# Fitting a nanobody to a YopX domain from Kurthia

A phenylalanine in a loop, just beyond a short leucine-bearing helix, marks this site on a YopX protein domain-containing protein from Kurthia. Nearby, strands and another helix mix hydrophobic and charged side chains. All structures and outcomes here are model predictions, and experiments might show something different.

Target sequence: MFKIEFIEEGISIRKIILKNLKTCTEEICFDHTMLLSFRNFRFMEIGETYCCKLFLSGKVTADGETYRFNRYVSIGTQHFCEIVNFKGDIYYIEDFHMKNHCKFIRFHVERKDLIQVGEIIHPILSE

Starting nanobody: QVQLQESGGGLVQPGGSLRLSCAASGLIFSLTIASWYRQAPGKERELVATTGRSGSTTQYADSVKGRFTISRDNAKNTVSLQMNSLKPEDTAVYYCNLVEYYLLDPTYYWGQGTQVTVSS

Folding the sequences together gives this model.
Amino acid sequence: MFKIEFIEEGISIRKIILKNLKTCTEEICFDHTMLLSFRNFRFMEIGETYCCKLFLSGKVTADGETYRFNRYVSIGTQHFCEIVNFKGDIYYIEDFHMKNHCKFIRFHVERKDLIQVGEIIHPILSE
Amino acid sequence: QVQLQESGGGLVQPGGSLRLSCAASGLIFSLTIASWYRQAPGKERELVATTGRSGSTTQYADSVKGRFTISRDNAKNTVSLQMNSLKPEDTAVYYCNLVEYYLLDPTYYWGQGTQVTVSS
Repeated sequence: MFKIEFIEEGISIRKIILKNLKTCTEEICFDHTMLLSFRNFRFMEIGETYCCKLFLSGKVTADGETYRFNRYVSIGTQHFCEIVNFKGDIYYIEDFHMKNHCKFIRFHVERKDLIQVGEIIHPILSE
Repeated sequence: QVQLQESGGGLVQPGGSLRLSCAASGLIFSLTIASWYRQAPGKERELVATTGRSGSTTQYADSVKGRFTISRDNAKNTVSLQMNSLKPEDTAVYYCNLVEYYLLDPTYYWGQGTQVTVSS
């Protein structure tokens, strides 16, 4: 469960600040759904709480943050790896990063993107 | 270089029809999500209609449902908006929008816009 703390509106991209209510982690992430579909994340409001899933763009690097592999998951038509940091923050990465049954991954995060809010899945994943 | 060329705008009386067209080059059109937006003076740009990569799924703003039809032709690299039963409140600049995704990384392409004016 995440609380929406801030929304910076844009034409094609919104910057969202979330607070993870379980771990107290503040997340800076992006909503790219505004131009894709009427089923998008525009319904989010500051001060409200939602079940959110965050995708990490980035690279596997030796100096990256450490995450534990939890499981493979499907979100819409796409497959992801669910990973967890030491605080218990849950994230999703492309499944190819976890080749050969690794339990841990060192990952440098470049950007965080919303892929699911409540029942609404990012439209490109439902194609 | 990606280019979007809109056409079909103009002046029409209430109750009339127009067909907008957007021709695209410089990208893989069949991999895009295609949409039409509009912006009236003093208002924010709003989504009018959108269609998925194949054209089999379509969605519309409530204000245009039953009157407007979006379609795409992936062989001709075009997306069109058939606008019927036009009303004065449909007056706006209409923009073609194409989005390419690499997984969740979008690239947005916009046309220059075509004016639609509904006036008696």

Numbering runs sequentially along each chain and follows no antibody scheme. Mutations always refer to the binder, and each variant was made from and compared with the working design, the best one so far.

## 1. G52S

With G52S in place, the binder was predicted to bind about the same. Gly52 in CDR2 only grazed the target's Glu127, as did serine, so the added hydroxyl apparently found no useful partner. The starting sequence remained the working design.

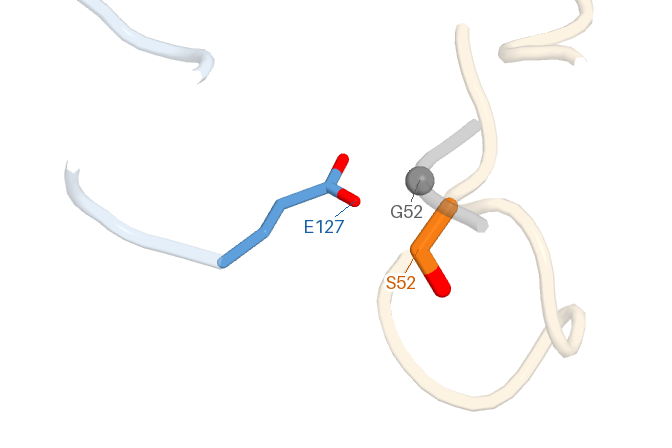
G52S near target Glu127, with the old side chain gray, the new one orange and target residues blue. The close-ups each come from a single predicted structure, whose polar contacts are dashed; only those that persist from model to model count as bonds in the text.

## 2. I33G, Y101F and L104Q

When I33G, Y101F and L104Q were applied, predicted binding weakened, and the variant was dropped. It could not be placed reliably on the target. In CDR1, Ile33 had touched target Leu36 and Ile124. In CDR3, Tyr101 had hydrogen-bonded to the target's His32 backbone, and Leu104 had sat among target Phe55, Ile115, His122 and Leu125. Lost hydrophobic surface is a plausible cause, though no single mutation can be blamed.

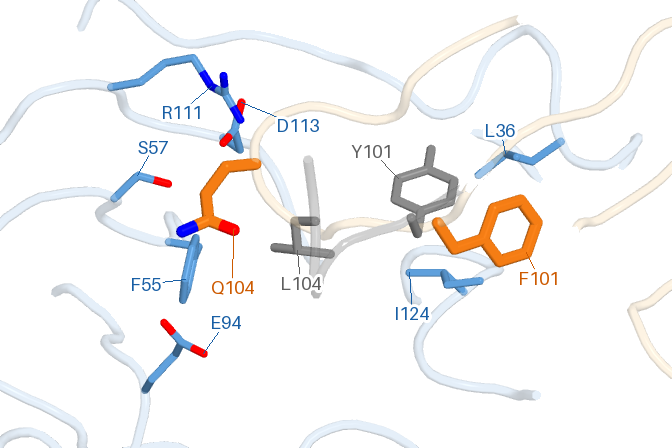
L104Q and Y101F overlaid on the earlier pose, near target Leu36, Phe55 and Ile124.

## 3. L104F, P106L and Y108L

Predicted affinity after L104F, P106L and Y108L, all in CDR3, improved. Phe104 kept leucine's partners, added target Asp113 and made a backbone hydrogen bond to His32. Leu106 extended beyond proline's His32 contact to target Leu36 and Ile124. Leu108 stayed against target Leu35 but gave up tyrosine's hydrogen bonds to the Ser12 and His32 backbones.

Fuller hydrophobic packing probably outweighed these losses and others at binder Tyr37 and Thr50. All three mutations entered the working design.

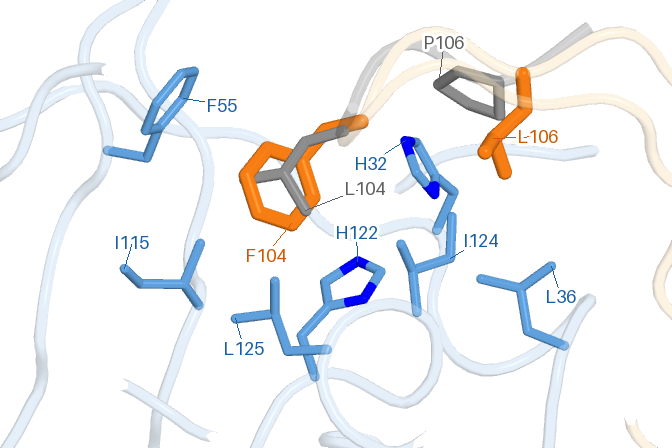
L104F and P106L among target His32, Leu36, Phe55, Ile115 and Ile124.

## 4. F104I

What F104I did to predicted binding was reduce it. Isoleucine still reached target Phe55, Asp113, Ile115 and His122, but lost Leu125 and the backbone bond to His32. This lone change suggests that the pocket suits a broad ring better than a smaller, branched chain. Phe104 stayed.

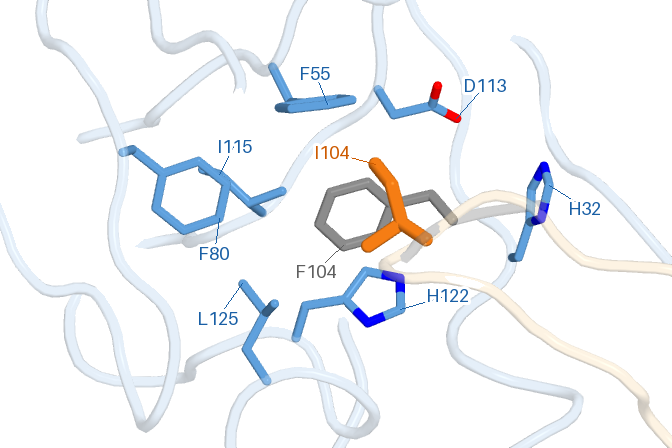
F104I beside target His32, Phe55, Ile115, His122 and Leu125.

## 5. Q59V

Under Q59V, the modelled interface became weaker. Gln59 in CDR2 had hydrogen-bonded to target Ser37 and lain against Phe38, the loop phenylalanine. The variant yielded no dependable arrangement, but valine is shorter and has no polar tip, so it may have served neither partner. Glutamine was retained.

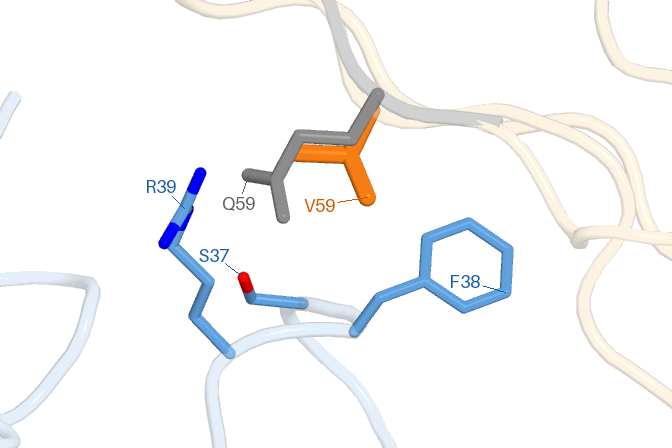
Q59V overlaid on the earlier pose, near target Ser37, Phe38 and Arg39.

## 6. G52R and Q59M

With G52R and Q59M applied, predicted binding was roughly maintained. Met59 kept the contact with target Phe38 but lost the Ser37 hydrogen bond, while Arg52 reached the target's Pro123 backbone with a new one. Methionine's length may have preserved enough packing, or arginine may have compensated. Neither was carried forward.

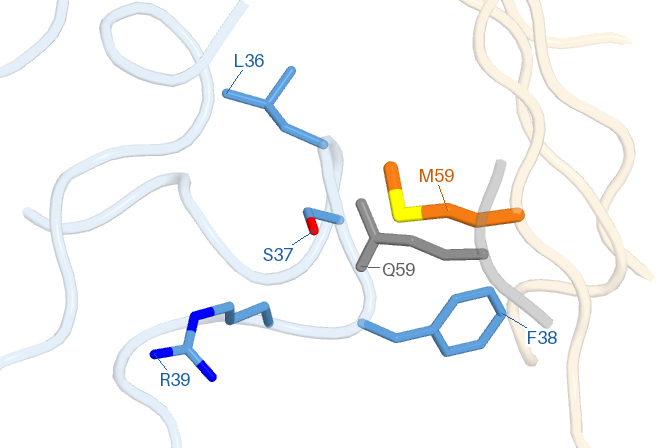
Q59M beside target Leu36, Ser37, Phe38 and Arg39.

## 7. L103P

With L103P in place, the binder was predicted to bind far worse. Leu103 in CDR3 had rested against target Phe55 and Glu94, and the variant had no reliable placement. Proline shortens the side chain's reach and restricts the backbone, which may also have displaced neighbouring Phe104. Leucine stayed.

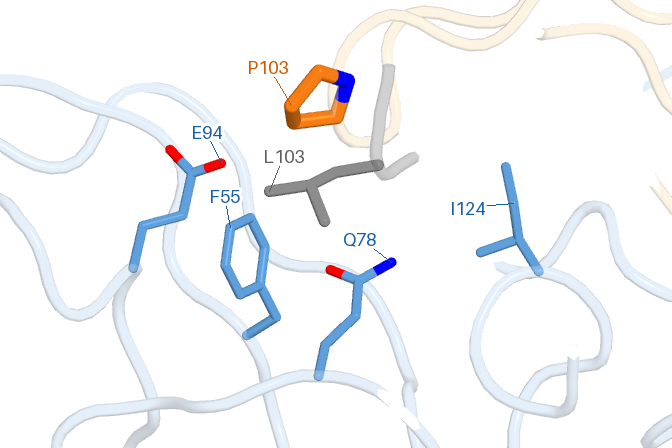
L103P near target Phe55, Gln78, Glu94 and Ile124.

## 8. Y101N

When Y101N was applied, predicted binding strengthened. By this stage Tyr101 touched only target Ile124, and asparagine did the same. The contacts do not explain the gain, although tyrosine's original hydrogen bond was no longer there to lose. Asn101 joined the working design.

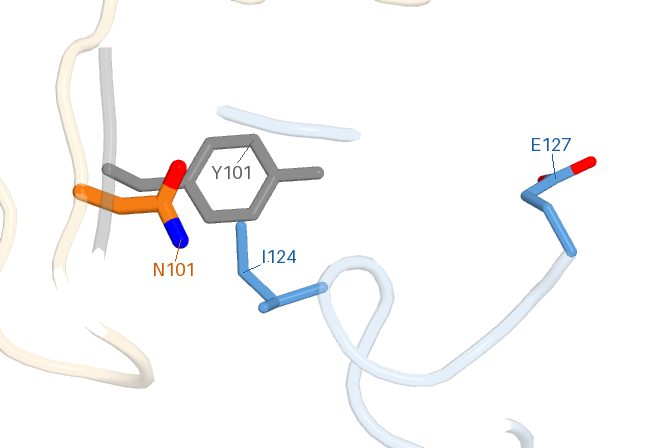
Y101N near target Ile124 and Glu127.

## 9. R53K

Predicted affinity after R53K was essentially unchanged. Neither arginine nor lysine at this CDR2 position held a persistent target contact here, and both carry positive charge. A salt bridge appeared between binder Asp105 and target Arg111 without evident benefit. Arg53 was kept.

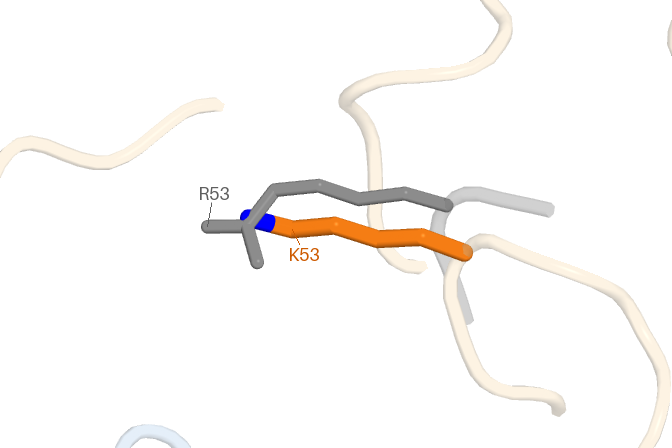
R53K, with no target residue close enough to be drawn.

## 10. F104L and D105R

Together, F104L and D105R reduced predicted binding. Leu104 kept target Phe55, Ile115 and His122 but lost Phe80, Asp113 and Leu125, echoing the poorer fit of isoleucine. Asp105 had been just within reach of target Arg111, whereas Arg105 only brushed Ser57. A positive charge near Arg111 may have added to the cost. Despite a new salt bridge from binder Glu44 to target Arg42, the variant was set aside.

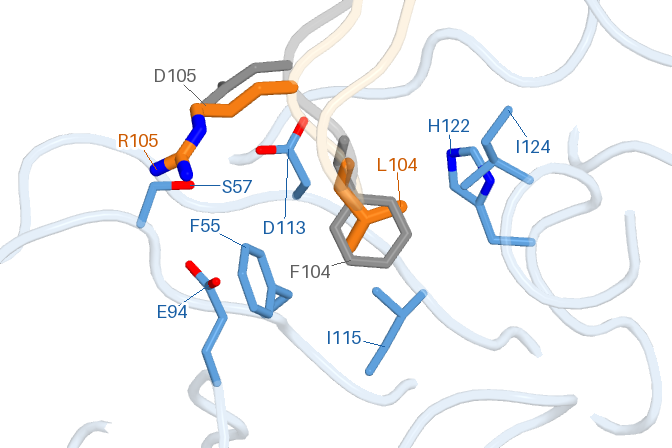
F104L and D105R near target Phe55, Ser57, Asp113, Ile115 and His122.

## 11. L106P and L108F

Under L106P and L108F, the modelled interface became far weaker, and both were discarded. Leu106 had covered target His32 and Leu36, and Leu108 had met Leu35. No trustworthy complex emerged. The starting design had accommodated proline and an aromatic ring at these positions, so the leucines may simply have suited the remodelled loop better.

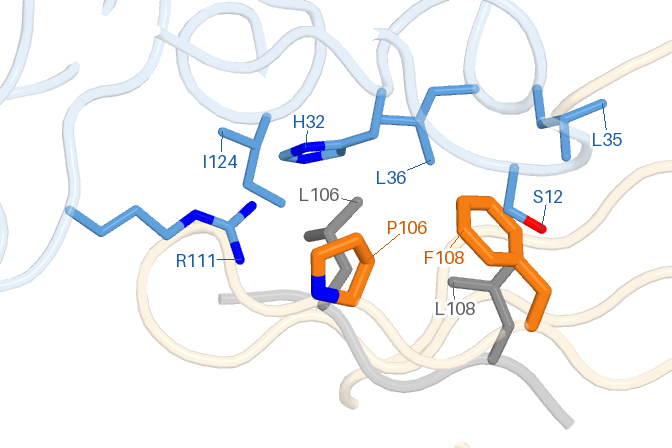
L106P and L108F near target Ser12, His32, Leu35 and Leu36.

## 12. T50I and N101F

With T50I and N101F applied, predicted binding was enhanced. Thr50 in CDR2 had only skimmed target Leu36, while isoleucine settled against both Leu36 and Phe38. Phe101 touched target Ile124, as asparagine had, but with a nonpolar ring.

Either could have helped by burying hydrophobic surface. Both entered the working design, although binder Tyr37 lost its hydrogen bond to the target's Leu35 backbone and binder Leu47 lost contact with Ser37.

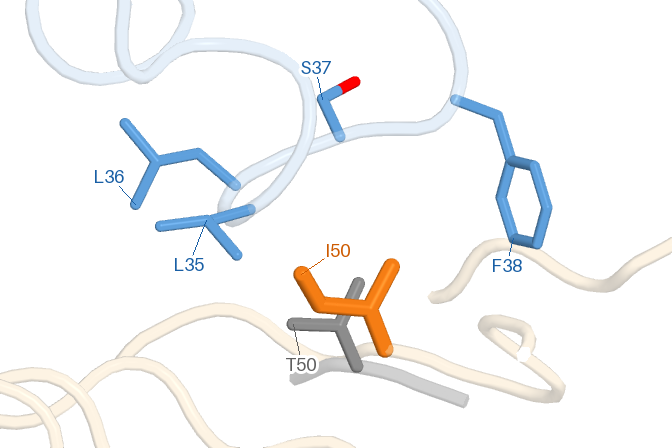
T50I beside target Leu35, Leu36, Ser37 and Phe38.

## 13. Q59H and F104R

With Q59H and F104R in place, the binder was expected to bind far worse, and neither was kept. The variant could not be positioned with confidence. Gln59 had hydrogen-bonded to target Ser37 and the Phe38 backbone, a geometry histidine might not match. Arginine at 104 would bring charge into a largely hydrophobic pocket, a likely cost even with target Asp113 nearby.

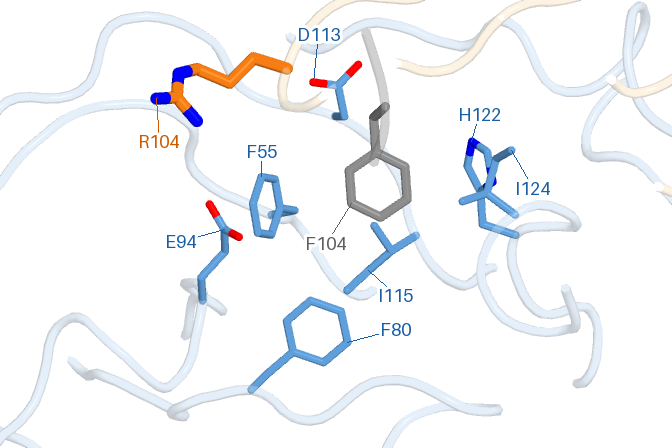
F104R overlaid on the earlier pose, among target Phe55, Phe80, Asp113 and Ile115.

## 14. Y102L, L103Y and L108I

When Y102L, L103Y and L108I were applied, predicted binding weakened. Leu102 in CDR3 lost tyrosine's hydrogen bond to target Glu94, and Tyr103 touched Glu94 but no longer Phe55. Ile108 kept target Leu35 and added Ser12.

Binder Arg53 also lost the salt bridge it had by then formed with target Glu127, and Phe104 lost Asp113. Extra contacts around target Leu35 and Leu36 apparently did not compensate, so the working design stood.

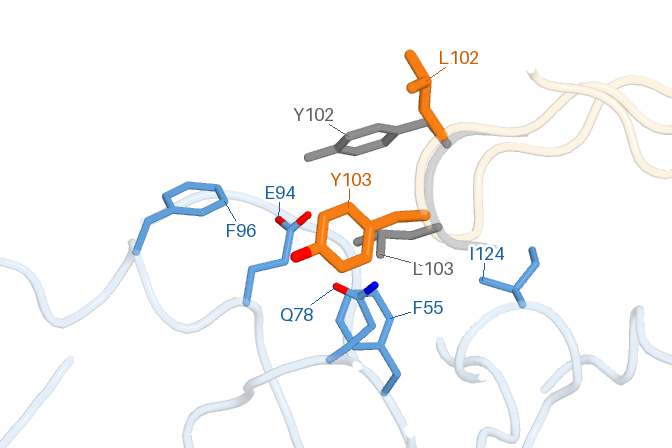
L103Y and Y102L near target Phe55, Gln78, Glu94 and Phe96.

## 15. Y102W and L108M

Predicted affinity after Y102W and L108M was reduced. Trp102 found no lasting partner, while Met108 added target Ser12 to the Leu35 contact. The bonds to target Glu94 and Glu127 again disappeared. That repetition points toward a role for tyrosine's hydroxyl, though position 108 changed both times. Neither mutation was adopted.

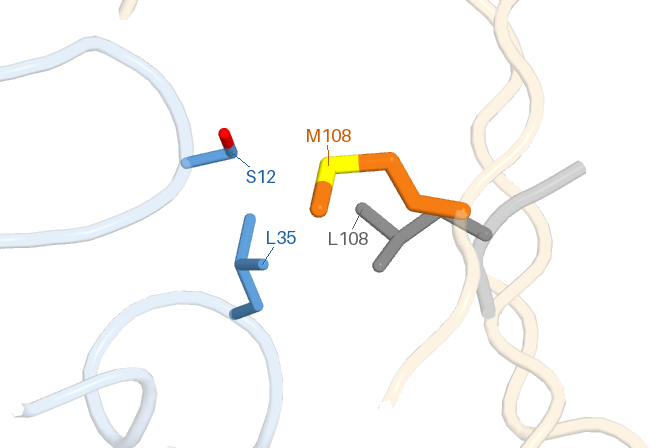
L108M beside target Ser12 and Leu35.

## 16. T57S

T57S did essentially nothing to predicted binding. Neither threonine nor serine at this CDR2 position engaged the target consistently, so removing a methyl group probably mattered little. Thr57 remained.

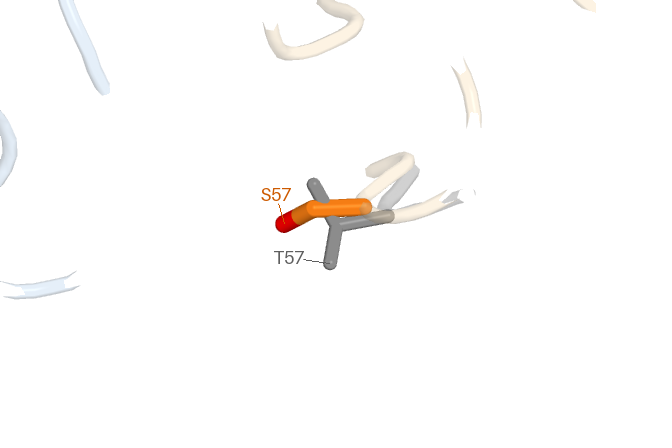
T57S, with no target residue near enough to be drawn.

## 17. V99L and L106V

Under V99L and L106V, the modelled interface became far weaker. Leu99 in CDR3 added target Leu35 to valine's Leu36 contact, but Val106 kept only His32 and lost Leu36. The bonds from binder Arg53 to target Glu127 and from Tyr102 to target Glu94 also vanished. Redistributing bulk may have shifted the binder's seating, and the variant was dropped.

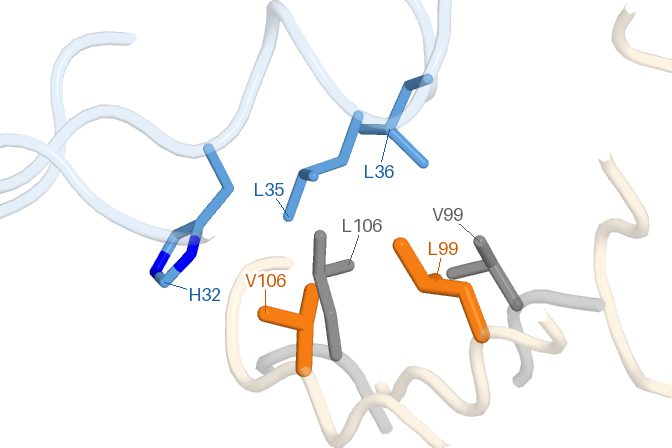
V99L and L106V near target His32, Leu35 and Leu36.

## The final design

The best design was variant 12, which differed from the start by T50I, Y101F, L104F, P106L and Y108L. It was predicted to bind far better than the starting nanobody, with moderate confidence in the modelled interface.

Final sequence: QVQLQESGGGLVQPGGSLRLSCAASGLIFSLTIASWYRQAPGKERELVAITGRSGSTTQYADSVKGRFTISRDNAKNTVSLQMNSLKPEDTAVYYCNLVEFYLFDLTLYWGQGTQVTVSS

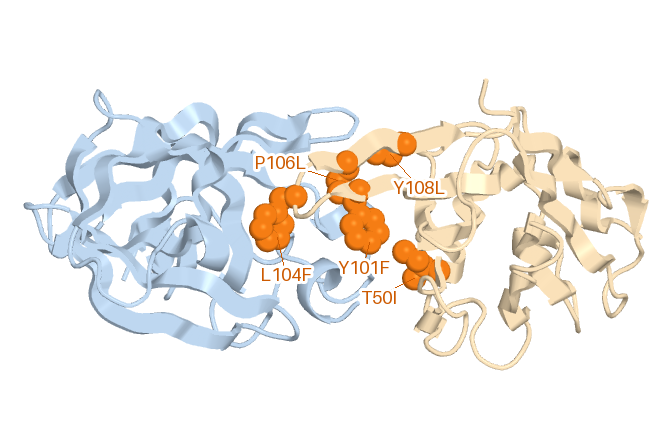
The final complex, with the target pale blue, the binder pale orange and side chains that differ from the start as orange spheres.

## What this target wants

The predictions favor phenylalanine at binder position 104, in the pocket formed by target Phe55, Phe80, Asp113, Ile115, His122 and Leu125, with Leu103 alongside against Phe55. They also favor hydrophobic cover over target Leu35, Leu36 and Phe38, supplied by binder Ile50, Val99, Leu106 and Leu108, with framework Leu47 and Ala61 helping at Phe38. Binder Phe101 meets target Ile124, though asparagine also served there.

Around this core, the models favor binder Gln59 at target Ser37 and Phe38, and Tyr102 bonding to target Glu94. Salt bridges from binder Arg53 to target Glu127 and from Asp105 to target Arg111 came and went, so their value is less certain. Positions 52 and 57 tolerated the changes tried.

The clearest things to avoid, each tested alone, are proline at 103, isoleucine at 104 and valine at 59. Variants with smaller, polar or charged replacements for the ring at 104, a shorter residue at 106 or no tyrosine at 102 were also predicted to bind less well, although that evidence comes from combined mutations.